A phenylalanine on a strand of Penicillium D-lactate dehydratase stood out at this site, offering a binder both an aromatic side chain to lean on and backbone groups to pair with. The partner was a 63-residue minibinder. All structures and effects described here were computed, and none rests on a binding measurement.

Target sequence: MSRASELDGSKYGLFFASAGHASLIDYPTASTLQNIAEQVWASGGIVASVCHGPAIFTNLLDRTTGKPLIQGKKITGFTTEADNAMGIMAELRGFGSEMVEELAERLGAKYERSSGIWDDFHVVDGRLVTGQNPVSSTSTAKAAIEVFDKL

Starting binder: ILEFLRDAMSDGEAVGYEFYENDDPNANVVVLVFRRGIRAVFALTDEEFEALRADAEALEESN

Folding the sequences together gives this model.
């Protein structure tokens, strides 16, 4: 039985956090995943996420500064407009969750979005690659891999 | 993201993969090794993880 806690993130060139509104509940405290992602980043790798997956950044630090990885960085993620359109806001607030736009502002990131909530849209800021919604998943993953090719 | 991973595994773009479990919800991981040389960690929801693991088993049985 292979355990995620056994992974040494310094051996990998990319960390990608998946999507799902449950991510806003589960990812803020996903310390095993955050540790891996921090190691990937510290070793010069790419960190990526899509849709609600940016919740992973809540407690994910740049180890050289001790500050949030996304501080001062451009990101995208699931829009609050889309959360409202899907009717999931009350459920997420009931768990005490922050929306992606809120955590981005709190952590000092520069949140960006496209005009349409279901547009295929991603943002690349150096080694940080984020996608807006589920439609953006493939383009975001491909963009992250293309960043690796340039390293 | 599940469709991207499925395609990579079936197309041969991913030349290796390994599944890692986590006690936390929605925090299981698949590691893919891509033909271009990148080794990547994908954190998946529980549903995505189980679906992809089932796909990997089916692919191996068909060989």
């Amino acid at each position: 039985m292979s355990r995620a806690s056994e992974l040494d993130g310094s051996k990998y060139g990319l960390f990608f956090a998946s999507a799902g509104h449950a991510s806003l509940i589960d990812y803020p405290t996903a310390s095993t995943l955050q540790n891996i992602a921090e190691q990937v980043w510290a070793s010069g790798g790419i960190v990526a996420s899509v849709c609600h997956g940016p919740a992973i950044f809540t407690n994910l630090l740049d180890r050289t500064t001790g500050k949030p990885l996304i501080q001062g960085k451009k990101i995208t993620g699931f829009t609050t407009e889309a959360d409202n359109a899907m009717g999931i806001m009350a459920e997420l607030r009931g768990f005490g969750s922050e929306m992606v736009e809120e955590l981005a502002e709190r952590l000092g990131a520069k949140y960006e979005r496209s005009s349409g909530i279901w547009d295929d849209f991603h943002v690349v800021d150096g080694r940080l690659v984020t996608g807006q919604n589920p439609v953006s998943s493939t383009s975001t993953a491909k963009a992250a891999i293309e960043v690796f090719d340039k390293l | 993201i599940l469709e991207f991973l499925r395609d990579a595994m079936s197309d041969g773009e991913a030349v290796g993969y390994e599944f890692y479990e986590n006690d936390d919800p929605n925090a299981n991981v698949v590691v893919l090794v891509f033909r271009r040389g990148i080794r990547a960690v994908f954190a998946l929801t529980d549903e995505e993880f189980e679906a992809l693991r089932a796909d990997a088993e089916a692919l191996e049985e068909s060989n």

The binder's third strand (residues 38 to 43 at the interface) ran alongside that phenylalanine, target F16, pairing with the backbone from G13 to S18. Binder F4, F34 and R36 lay against the target's C-terminal helix, while binder residues 20 to 27 reached the target's N-terminus and the helices around D26 and L33. Each design was made from the best one so far, called the baseline, and compared with it. Mutations always refer to the binder.

## Design 1

F4L/D23E was predicted to diminish binding. On the first helix, F4 had covered target T138, A141, K142 and I145, whereas leucine reached only K142. In the loop, E23 preserved the salt bridge to target R3, although neighbouring E21 lost its own. The smaller hydrophobic footprint was the likelier cause, but the mutations were not separated.

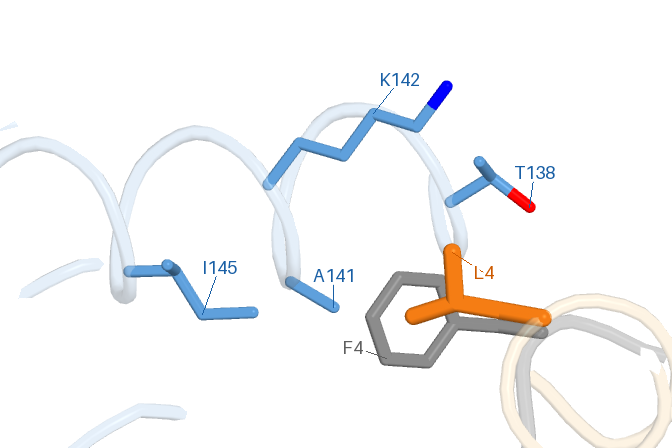
F4L beside target T138, A141, K142 and I145, with the old side chain gray, the new one orange and target residues blue. Only one of the repeated predictions is pictured each time, with dashes for its possible hydrogen bonds; some don't hold up in repeat predictions, and the text doesn't count them.

## Design 2

D23W/A27S scored below the baseline, still the starting binder. Tryptophan rested against target M1 and R3 but could not replace aspartate's salt bridge, and the bridge from binder E21 disappeared too. On the second strand, S27 still touched target L33. Losing the charge pairs and placing a hydroxyl beside a leucine could both have contributed.

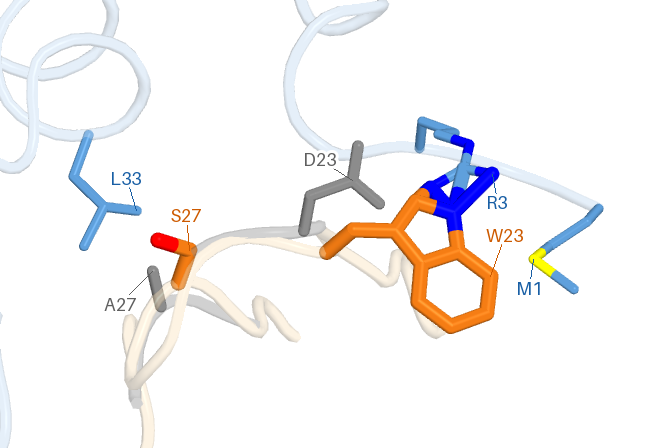
D23W and A27S with target M1, R3 and L33.

## Design 3

P25R/V41W/F42I was predicted to bind far more weakly. W41 retained its backbone pairing and added target L7 and L33 to valine's partners, Y12, F15 and I36. I42 stayed on target F16, while R25 hardly reached target D26 and binder N26 lost its hydrogen bonds. Crowding by tryptophan or a looser loop without proline may have outweighed the added contacts.

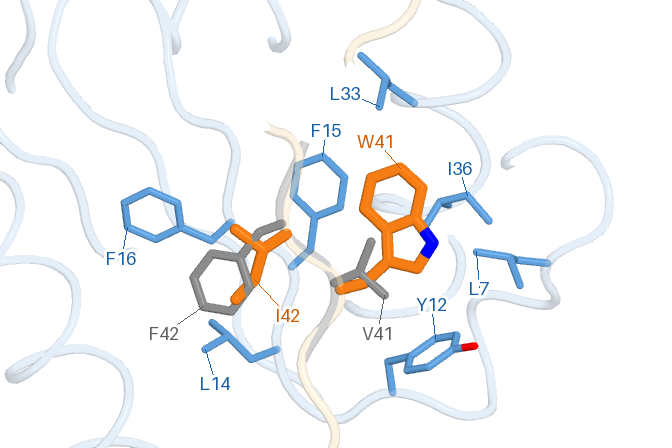
V41W and F42I among target L7, Y12, F15, F16, L33 and I36.

## Design 4

I38E/L44K scored far below the baseline, and no reliable bound arrangement emerged. I38 had sat against target G13, L14 and F148, whereas L44 had only grazed target S18 and Y27. A carboxylate is costly to bury in such a nonpolar patch, which made I38E the more plausible culprit.

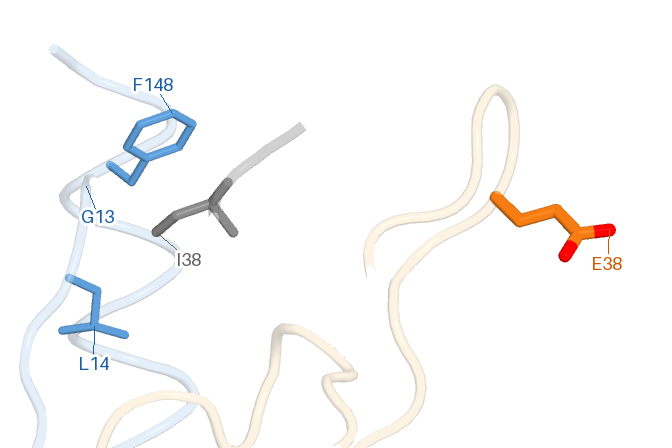
I38E laid onto the earlier design's pose, beside target G13, L14 and F148.

## Design 5

I1V/N22F/A43S left predicted binding about unchanged. N-terminal V1 added packing against target S18 and S137, and F22 spread from target A4 and T32 onto S5, E6, L7 and I36. S43 gave up target F15 but hydrogen-bonded to Y27. Binder E21 lost a backbone bond to target A4, so gains and losses may have cancelled. The baseline stayed.

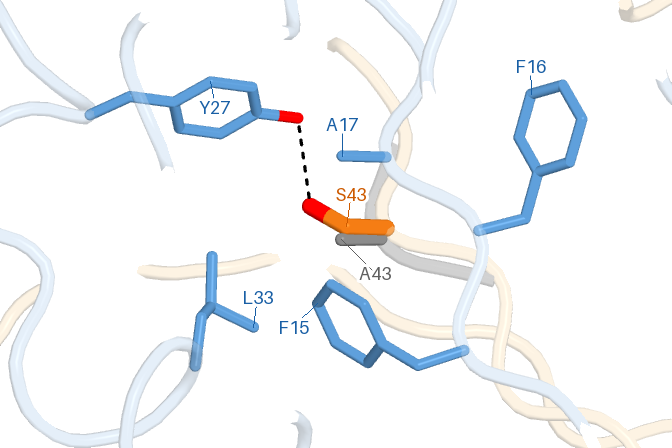
A43S near target F15, F16, A17, Y27 and L33.

## Design 6

The V31P/R36S/A43V design was predicted to bind more weakly. S36 lost arginine's salt bridge to target D149 and its packing on I145. P31 kept target Y12 but left L7, and proline also lacks the amide hydrogen that strands use for pairing. V43 added contact with target A17, so the other two mutations were the more obvious liabilities.

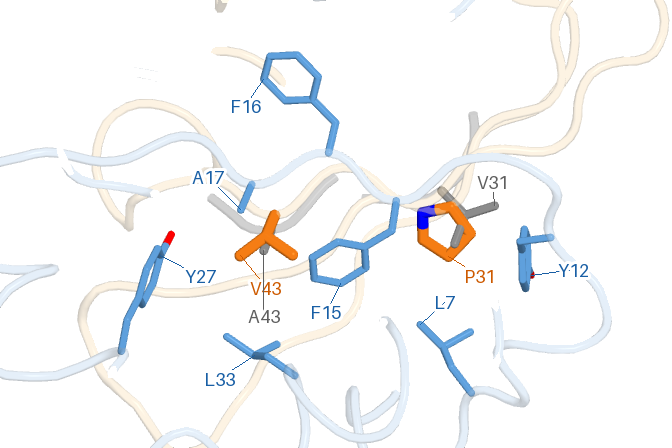
A43V and V31P with target L7, Y12, F15, A17 and L33.

## Design 7

E21R/A43V also scored below the baseline. R21 kept the backbone bonds to target S2 and A4 and touched M1, but the salt bridge to target R3 was gone. V43 extended alanine's packing on target F15 and L33 to A17 and Y27. In this setting, the extra nonpolar contact may not have repaid the lost charge pair.

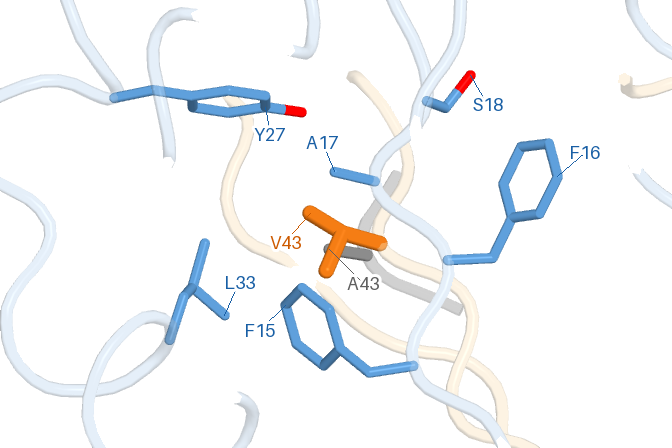
A43V against target F15, A17, Y27 and L33.

## Design 8

With N22T/N26I/L44R, predicted binding diminished sharply. I26 packed against target A22 and D26 but gave up asparagine's hydrogen bonds to D26 and Y27. T22 traded contact with target T32 for a backbone bond to R3, and R44 remained peripheral. Asparagine readily adopts turn conformations that branched residues resist, so replacing two may have strained the loop.

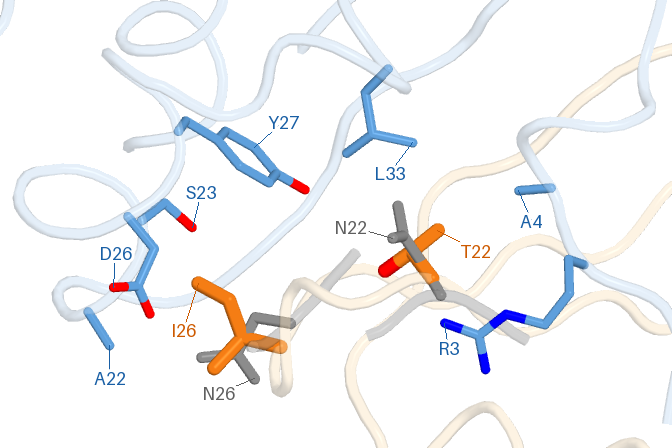
N26I and N22T near target R3, A4, A22, D26 and Y27.

## Design 9

E21N/A27W was predicted to bind more weakly than the baseline. N21 held the backbone pairing but lacked the salt bridge to target R3. Where alanine had met only target L33, W27 also reached A19, S23, D26 and Y27. Binder N26 lost its bond to target Y27 and binder A43 left target F15, hinting that the large ring displaced its neighbours.

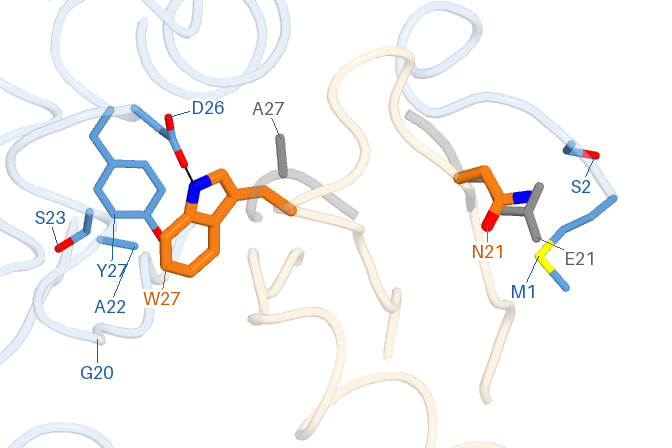
E21N and A27W with target M1, S2, A22, S23, D26 and Y27.

## Design 10

I38L/E47R was predicted to boost binding and became the new baseline. L38 touched the same target residues as isoleucine (G13, L14 and F148), and binder R36 gained contact with F148. Position 47, on the second helix, had no persistent target contact either way. Leucine may have fitted the patch better, but the contacts explained little, and an indirect effect of R47 remained possible.

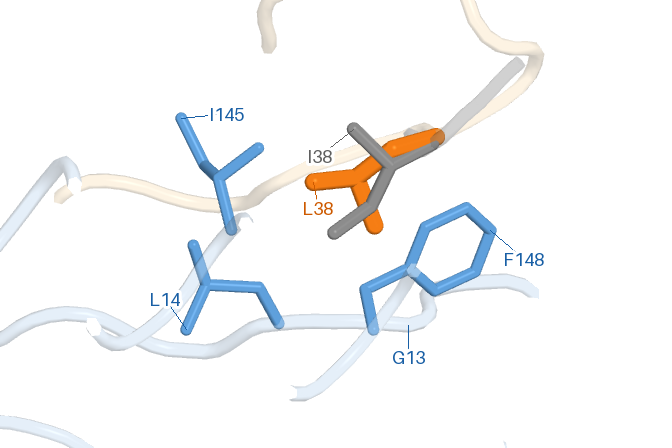
I38L beside target G13, L14, I145 and F148.

## Design 11

N22L/N26Y/L38H scored far below the new baseline. H38 kept target F148 and hydrogen-bonded to D149, but left G13 and L14. Y26 lost the hydrogen bond to target D26 without finding another partner, and L22 retained only target T32. The design combined two earlier suspects, a polar residue at 38 and replacement of both loop asparagines.

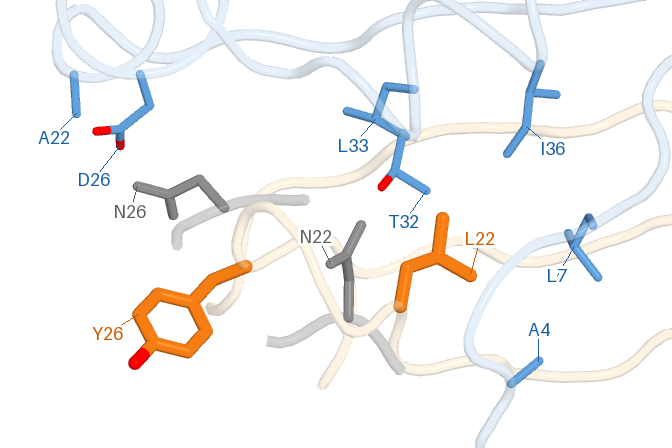
N22L and N26Y near target A4, A22, D26, T32 and L33.

## Design 12

V29E/V41K/E48F was predicted to diminish binding greatly. K41 hydrogen-bonded to the backbone of target E6, but brought a charge among Y12, F15 and I36. On the second strand, E29 lay against target L33, where valine had met A4. F48 lost glutamate's hydrogen bond to target S18. Putting two charges against nonpolar surface was probably expensive.

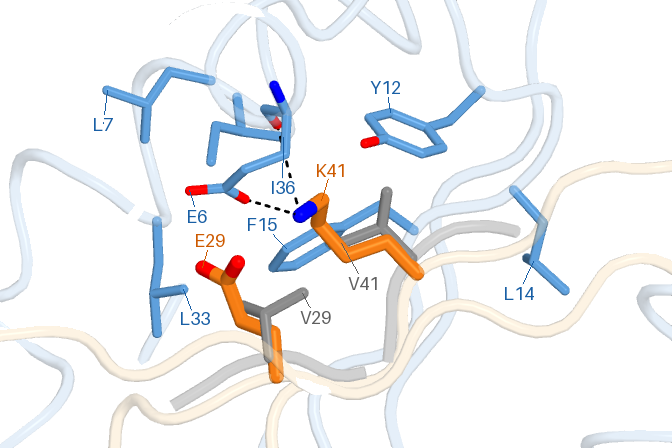
V41K and V29E with target E6, L7, Y12, F15, L33 and I36.

## Design 13

E21R/A27F/A43V scored above the baseline, and all three mutations were carried forward. F27 exchanged alanine's contact with target L33 for A22, S23, D26 and Y27. V43 added target Y27 to F15 and L33, and R21 lay against target M1 and R3 with its backbone bonds intact. Since E21R/A43V had scored lower in design 7, the phenylalanine probably mattered, although the baseline now also carried I38L/E47R.

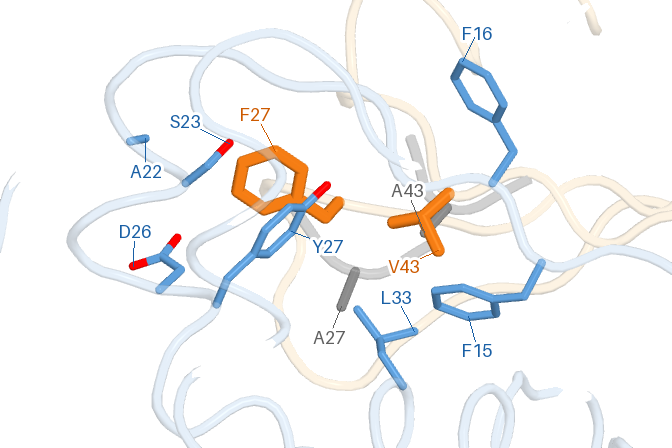
A43V and A27F among target F15, A22, S23, D26, Y27 and L33.

## Design 14

D24E/V41I/S62A scored about level with the baseline and was not kept. D24 had sat near the like-charged target D26, while the longer E24 hydrogen-bonded to target S31 and T32. I41 kept target Y12 and F15 but lost I36, and position 62 stayed out of the interface. Binder F27 lost contact with target D26, so the new bonds may have been offset.

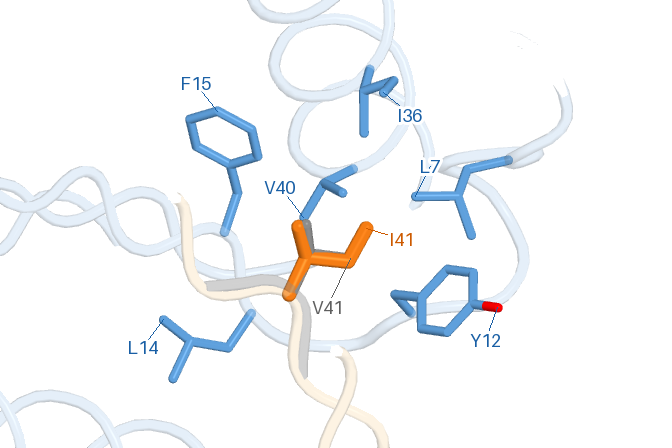
V41I near target L7, Y12, L14, F15 and I36.

## Design 15

For F27I/V29Y, the prediction was weaker binding. I27 abandoned the ring's partners on target A22 to Y27 for A4, T32 and L33. Y29 added target L7, I36 and a hydrogen bond to the A4 backbone, while binder Y20 lost target R3 and L7. Tyrosine may have simply taken over its neighbour's surface, leaving the loss of F27 uncompensated.

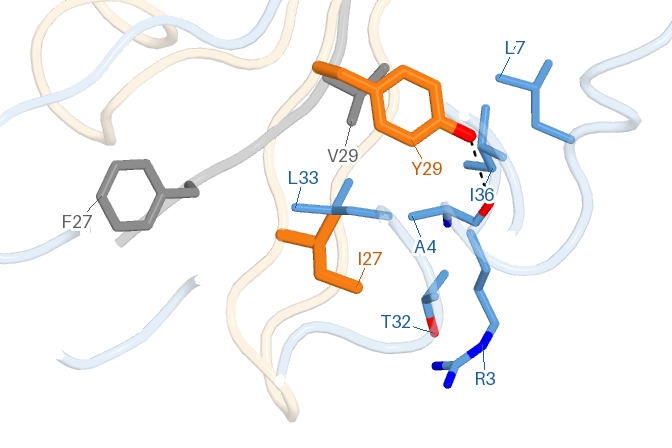
F27I and V29Y with target R3, A4, L7, T32, L33 and I36, the old binder laid onto the new pose.

## Design 16

F27A/V41I was predicted to diminish binding. A27 returned to touching only target L33, and I41 again missed target I36. Because V41I had been part of a neutral combination in design 14, removal of the phenylalanine was the more likely cause.

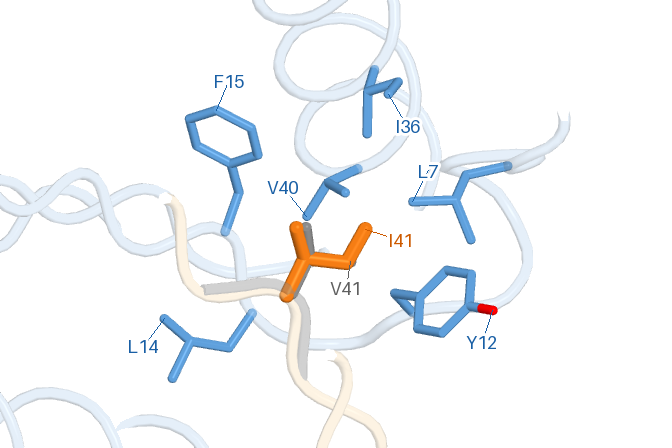
V41I beside target Y12, L14, F15, I36 and V40.

## What the target wanted

Design 13 was the best overall. It carried E21R/A27F/I38L/A43V/E47R, scored above the starting binder and had a confidently modelled interface.

Final binder: ILEFLRDAMSDGEAVGYEFYRNDDPNFNVVVLVFRRGLRAVFVLTDREFEALRADAEALEESN

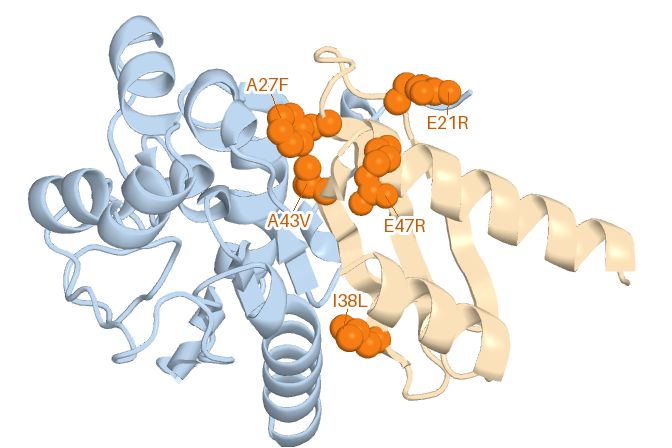
The whole final complex, with the target pale blue, the binder pale orange and side chains that differ from the start as orange spheres.

The predictions favored a binder strand paired with target G13 to S18 and lined with nonpolar side chains: leucine at 38 against target L14 and F148, valine or possibly isoleucine at 41 against Y12 and F15, phenylalanine at 42 on F16, and a small residue at 43. Around it, they favored binder F27 on the target A22 to Y27 surface, and F4 and R36 on the C-terminal helix, with R36 pairing with target D149. The loop did best with D23 bridging to target R3, N26 bonded to target D26, and the backbone of residue 21 paired with target S2 and A4.

Every design changed several positions, so these preferences were inferences. The largest predicted losses came in designs with glutamate or histidine at 38, lysine or tryptophan at 41, or both loop asparagines replaced, making these the changes to avoid. Bulk that merely added contacts was no guarantee of tighter predicted binding.